Target, the flagellar protein FliT from Clostridium gasigenes: MNLREILEKYKSVSLDLIKEIREEANTEELMKKRQQLLNKIVEIDLSKEEKIKIGKEFDILNLEKEVKEVIEEEQRKVKEEIRKITMKKQANRGYGANLNSINFFNTKV

Starting binder, a nanobody: QVQLVESGGGLVQAGGSLRLSCAASGFKNPLGIIYWYRQAPGKEREWVAAIAIMLFQLEYADSVKGRFTISRDNAKNTVYLQMNSLKPEDTAVYYCYVTYFFAYWGQGTQVTVSA

The site lies on FliT's helices, where hydrophobic residues such as Leu38, Ile41, Ile60 and Leu61 mingle with polar ones such as Gln35, Glu64 and several lysines. Numbering runs sequentially along each chain rather than following an antibody scheme, and every swap is in the binder. All structures and outcomes here are computed, not measured.

## Tyr35→Trp

Does Tyr35→Trp in CDR1 disrupt association with the target? No, predicted association is essentially unaffected. Tyrosine rests on FliT's Lys68, while the larger tryptophan also reaches Glu64 and Lys65. Broader contact brings no clear gain, so the starting design stays.

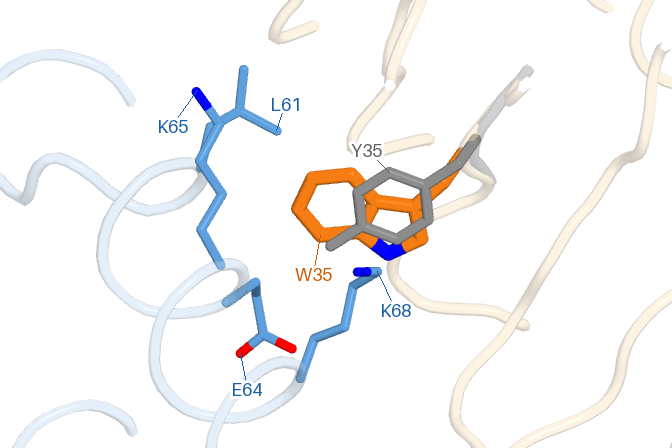
Tyr35→Trp (old side chain gray, new orange) beside FliT's Glu64, Lys65 and Lys68 (blue). Only one of the repeated predictions is pictured each time, with dashes for its possible hydrogen bonds; the description keeps to bonds found in a majority of the models.

## Glu59→Trp

Is the Glu59→Trp mutant a stronger binder? No, it is predicted to be far weaker. This CDR2 glutamate only grazes FliT's Leu61, yet with tryptophan the model finds no convincing complex. The bulky ring may not fit.

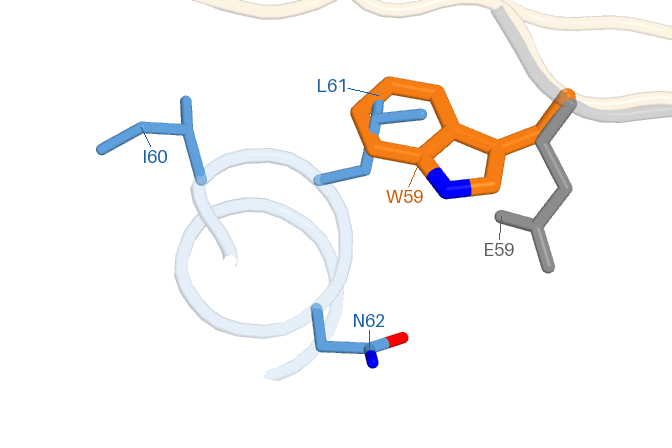
Glu59→Trp near FliT's Ile60, Leu61 and Asn62.

## Phe102→Asn

How does binding shift, if at all, with Phe102→Asn? Predicted binding hardly moves, and the swap is not kept. The CDR3 phenylalanine lies against FliT's Lys108, whereas asparagine merely brushes Gln75. The ring's contact appears dispensable.

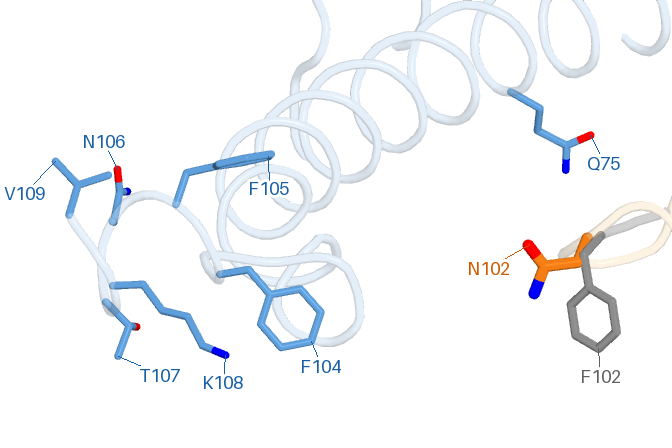
Phe102→Asn with FliT's Gln75 and the stretch from Phe104 to Val109.

## Tyr100→Arg

Does Tyr100→Arg undermine the best design so far? Yes, predicted binding falls sharply. The CDR3 tyrosine only skims FliT's Gln35 and Ile71, but the arginine mutant has no reliable placement. Such light contacts do not explain the loss.

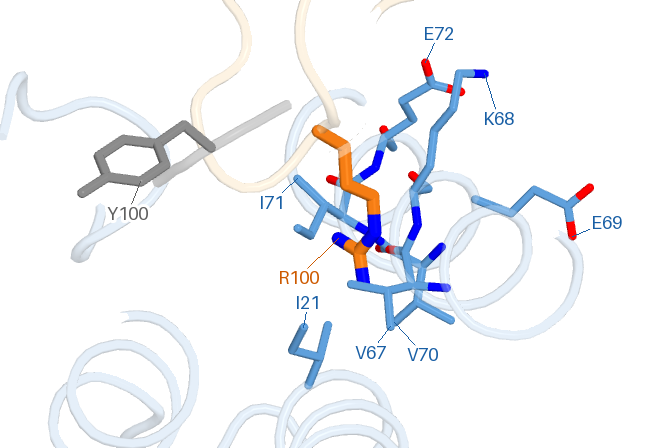
Tyr100→Arg with FliT's Ile21 and the stretch from Val67 to Glu72.

## Pro30→Ser

Does Pro30→Ser in CDR1 disrupt association? No, predicted association improves, making this the best design so far. Proline lies against FliT's Asn39 and Val42 and hydrogen-bonds through its backbone to Gln35. Serine only grazes Val42, but the binder repositions and its Leu31 takes over all three contacts.

The binder also gives up Asn29's contact with FliT's Gln35, along with Tyr35's packing and Tyr37's hydrogen bond at FliT's Lys68. Removing proline's backbone constraint may let the loop settle more comfortably.

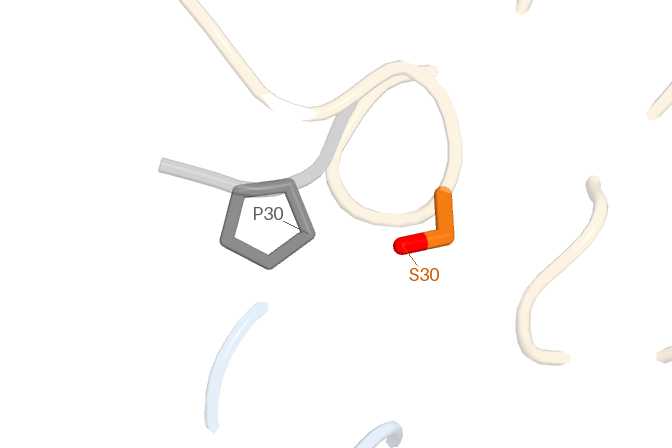
Pro30→Ser, with the old binder laid onto the new pose and no target residue near enough to draw.

## Phe101→Asn

Is the Phe101→Asn mutant a stronger binder? No, the prediction is weaker. This CDR3 phenylalanine now rests on FliT's Lys32 and Gln35, with a backbone hydrogen bond to Gln35. Asparagine makes only glancing contact with Met31 and Gln35, suggesting that the ring's broad surface holds the loop in place.

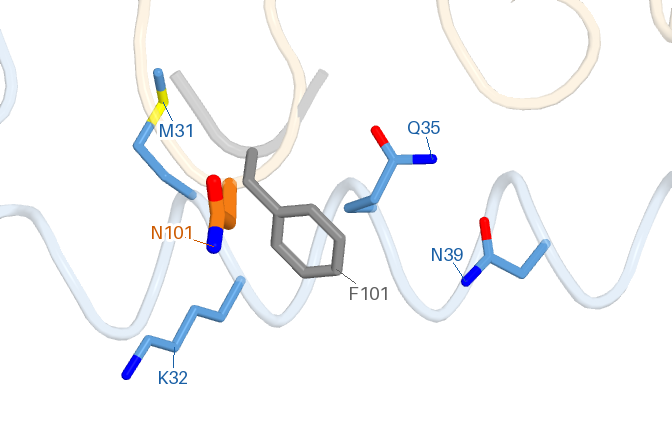
Phe101→Asn beside FliT's Met31, Lys32, Gln35 and Asn39.

## Phe56→Asp

Which way, if any, does binding shift with Phe56→Asp? The prediction shifts steeply downward. The CDR2 ring sits against FliT's Lys48, Lys51 and Ile52, and with aspartate no dependable complex emerges. Lysines might seem to invite an acid, but here their hydrocarbon stems probably matter more than their charges.

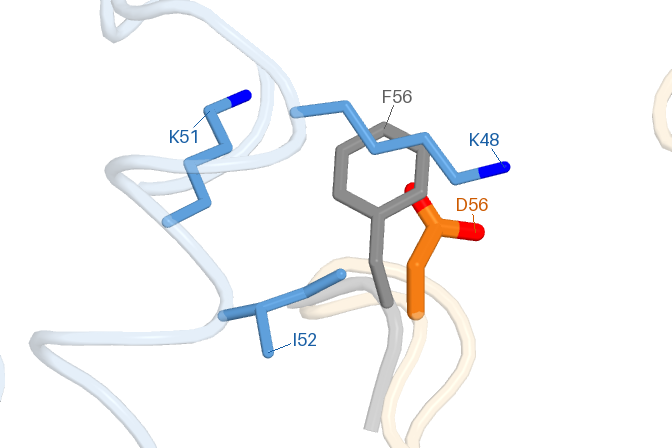
Phe56→Asp beside FliT's Lys48, Lys51 and Ile52.

## Ala50→Asp

Does Ala50→Asp undermine what the best design so far does well? Yes, severely, by prediction. The small CDR2 alanine touches FliT's Leu61, while the aspartate mutant cannot be placed with confidence. Pressing a charge against leucine probably costs it water without supplying a partner.

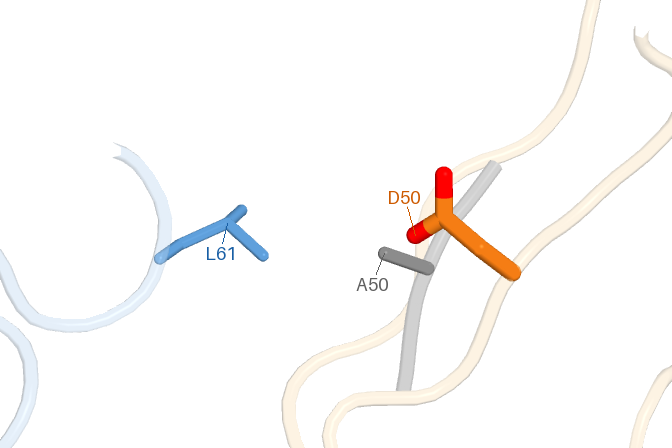
Ala50→Asp beside FliT's Leu61.

## Ala103→Ser

Does Ala103→Ser in CDR3 disrupt association? No, modelled association is about the same. Alanine has no consistent target contact. Serine touches FliT's Phe105 and forms backbone hydrogen bonds with it and Thr107. These contacts near the target's C-terminus seem to add little, and alanine stays.

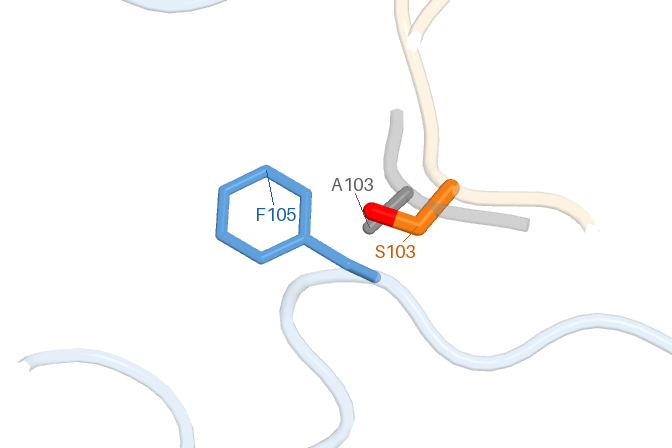
Ala103→Ser beside FliT's Phe105.

## Tyr100→His

Is the Tyr100→His mutant a stronger binder? No, it is expected to be weaker. Tyrosine now lies against FliT's Gln35, and histidine keeps that contact while adding a hydrogen bond. However, the binder's Leu31 and Phe101 lose their backbone bonds to Gln35, and Phe101 its packing there. These losses apparently outweigh the new bond and fresh contacts with FliT's Met31 and Ile71.

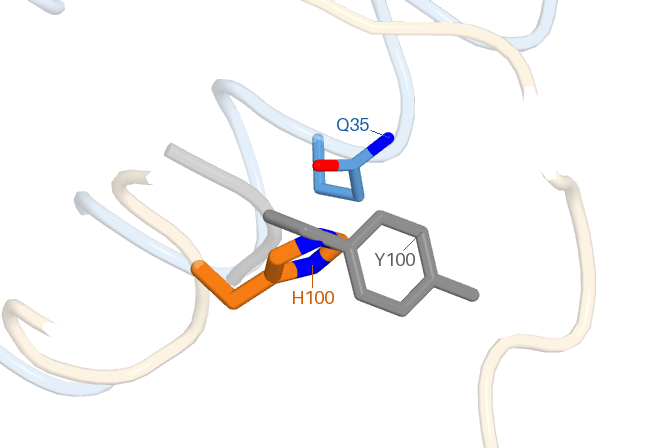
Tyr100→His beside FliT's Gln35.

## Tyr100→Leu

How does binding respond to Tyr100→Leu? Predicted binding drops a long way. Tyrosine's contact with FliT's Gln35 gives way to no credible complex. Since arginine also fares very poorly and histidine less so, this position may need an aromatic ring, with tyrosine's the best fit tried.

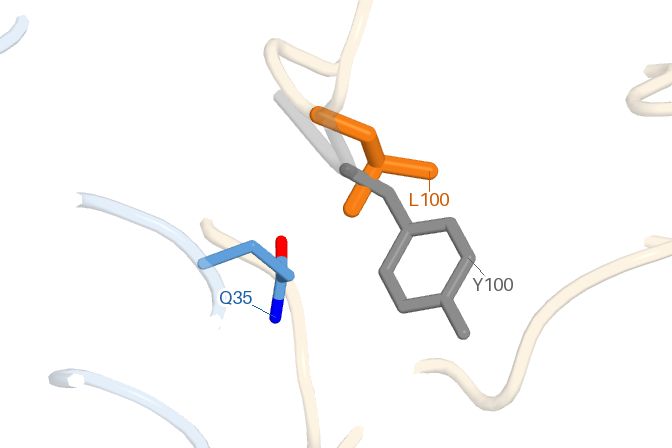
Tyr100→Leu beside FliT's Gln35.

## Tyr35→Phe

Does Tyr35→Phe undermine the best design so far? No, it builds on it with a large predicted gain and is carried forward alongside Ser30. Tyrosine at this point touches FliT's Glu64, while phenylalanine lies against both Glu64 and Lys65. Shedding the hydroxyl may let the ring nestle against their hydrocarbon stems without burying a polar group.

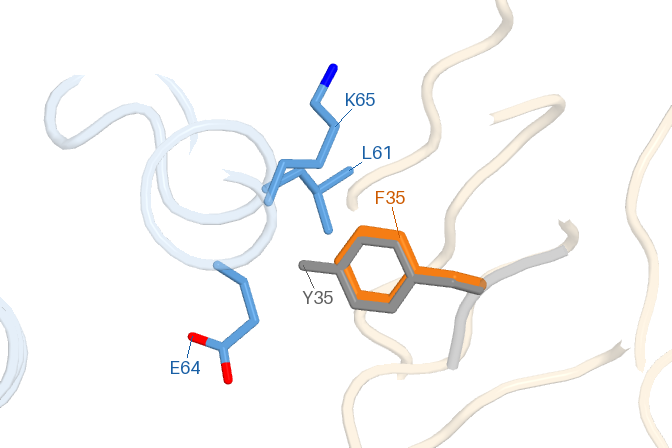
Tyr35→Phe beside FliT's Leu61, Glu64 and Lys65.

## Phe35→Trp

Does Phe35→Trp disrupt association? Yes, predicted association weakens. Both rings touch FliT's Glu64 and Lys65, though with tryptophan the binder's Gln57 loses contact with FliT's Lys56. Reaching Lys65 is evidently not enough, and the spot seems to suit a compact, wholly nonpolar ring better than either tyrosine or tryptophan.

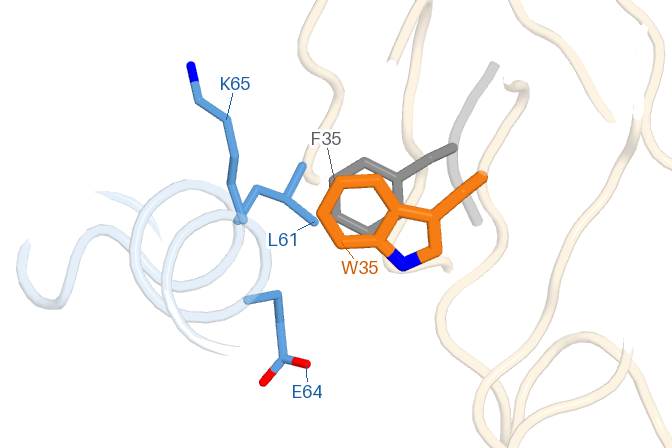
Phe35→Trp beside FliT's Leu61, Glu64 and Lys65.

## Phe56→Gly

Is the Phe56→Gly mutant a stronger binder? No, it is modelled as much weaker. Of the ring's partners on FliT, Lys48, Lys51 and Ile52, glycine just brushes the last. The binder's Leu55 picks up FliT's Lys51, but CDR1 loses contacts with FliT's Gln35, Leu38 and Asn39. Taken with aspartate, this suggests that the ring anchors the wider interface.

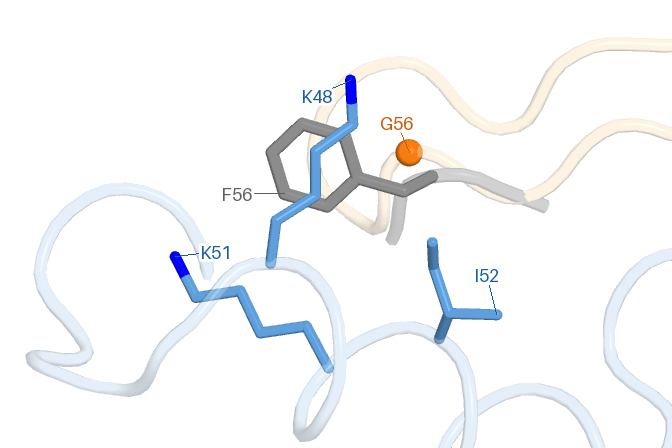
Phe56→Gly beside FliT's Lys48, Lys51 and Ile52.

## Gln57→Val

Does binding shift with Gln57→Val? It shifts far downward in the prediction, leaving no trustworthy pose. This CDR2 glutamine hydrogen-bonds to the backbone of FliT's Ile52 and lies along Gly55, Lys56 and Leu61. Short, branched valine has neither the reach nor the amide, which probably accounts for the loss.

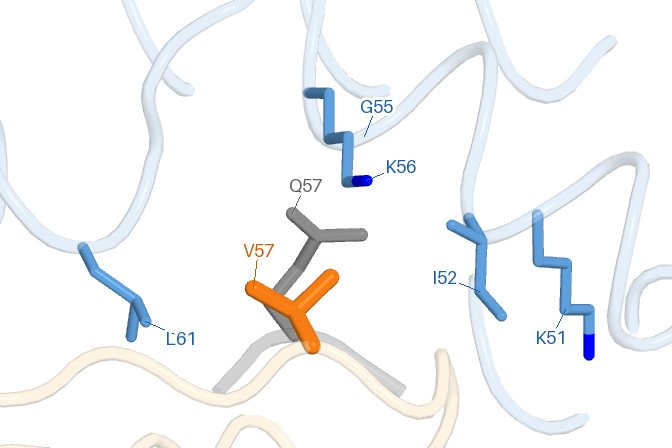
Gln57→Val among FliT's Lys51, Ile52, Gly55, Lys56 and Leu61.

## Leu55→Tyr

Does Leu55→Tyr undermine the best design so far? Yes, the predicted loss is large. The CDR2 leucine tucks among FliT's Leu3, Leu7, Ile41 and Ile60, whereas the tyrosine mutant finds no settled position. This hydrophobic pocket probably cannot accept a longer, rigid ring tipped with a hydroxyl.

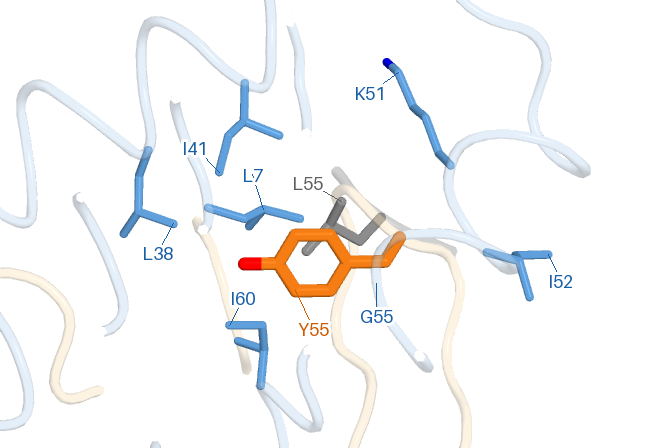
Leu55→Tyr among FliT residues including Leu7, Leu38, Ile41 and Ile60.

## Ile33→Val

Does Ile33→Val in CDR1 disrupt association? Yes, predicted association suffers greatly. Isoleucine spans FliT's Leu38 and Glu64, while valine keeps Glu64 but trades Leu38 for Leu61. The binder's Met54 also loses Leu38, and its Leu31 and Phe101 lose their backbone bonds to FliT's Gln35. One carbon's extra reach seems to help seat all three loops.

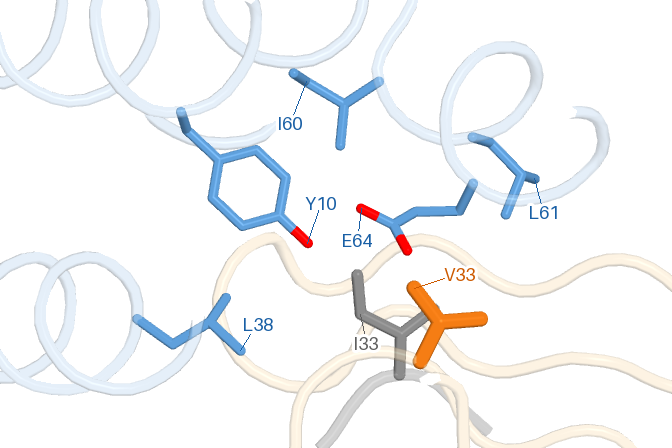
Ile33→Val among FliT's Tyr10, Leu38, Ile60, Leu61 and Glu64.

## Ala52→Phe

Is the Ala52→Phe mutant a stronger binder? Yes, it is predicted to be stronger, and the swap is kept. The CDR2 alanine scarcely reaches FliT's Leu61, but phenylalanine meets Leu38, Ile41 and Ile60, probably filling spare hydrophobic space. Its neighbors adjust: the binder's Met54 gains FliT's Val42, Leu55 trades FliT's Ile60 for Lys51, and Leu31 lets go of FliT's Asn39.

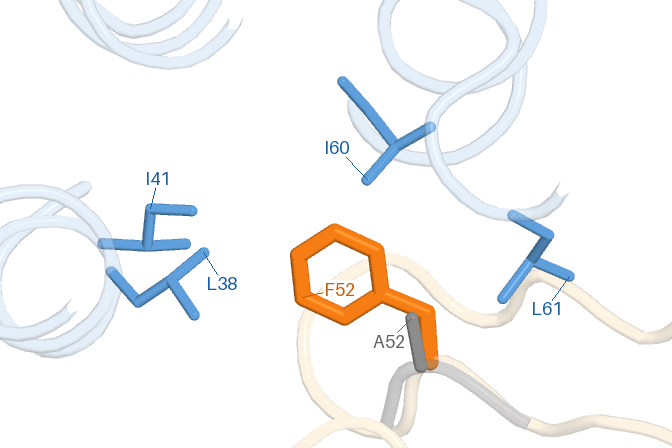
Ala52→Phe among FliT's Leu38, Ile41, Ile60 and Leu61.

## What FliT asks of a binder

The best design overall combines Pro30→Ser, Tyr35→Phe and Ala52→Phe. Its interface is modelled with confidence, and it is predicted to bind far better than the start.

Final sequence: QVQLVESGGGLVQAGGSLRLSCAASGFKNSLGIIFWYRQAPGKEREWVAAIFIMLFQLEYADSVKGRFTISRDNAKNTVYLQMNSLKPEDTAVYYCYVTYFFAYWGQGTQVTVSA

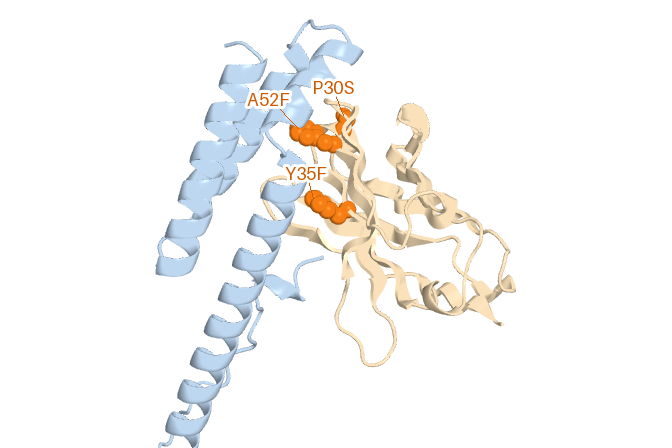
The final complex, with FliT pale blue, the binder pale orange and the changed side chains as orange spheres.

The predictions favor a hydrophobic CDR2, with the binder's Phe52, Met54 and Leu55 covering the patch around FliT's Leu38 and Ile41. Beside them, binder position 56 wants a ring against FliT's Lys48, Lys51 and Ile52, and position 57 a glutamine that reaches the target's backbone.

In CDR1 they favor serine over proline at 30, isoleucine at 33 to reach FliT's Leu38, and phenylalanine at 35 against FliT's Glu64 and Lys65. In CDR3, the binder's Tyr100 and Phe101 flank FliT's Gln35, which is also held by backbone hydrogen bonds from the binder's Leu31 and Phe101. Binder positions 102 and 103 tolerate the small polar residues tried.

The predictions disfavor aspartate at binder positions 50 and 56, oversized rings at 35, 55 and 59, and smaller side chains at 33, 56, 57, 100 and 101. They also count against a new hydrogen bond that comes at the cost of those already holding FliT's Gln35.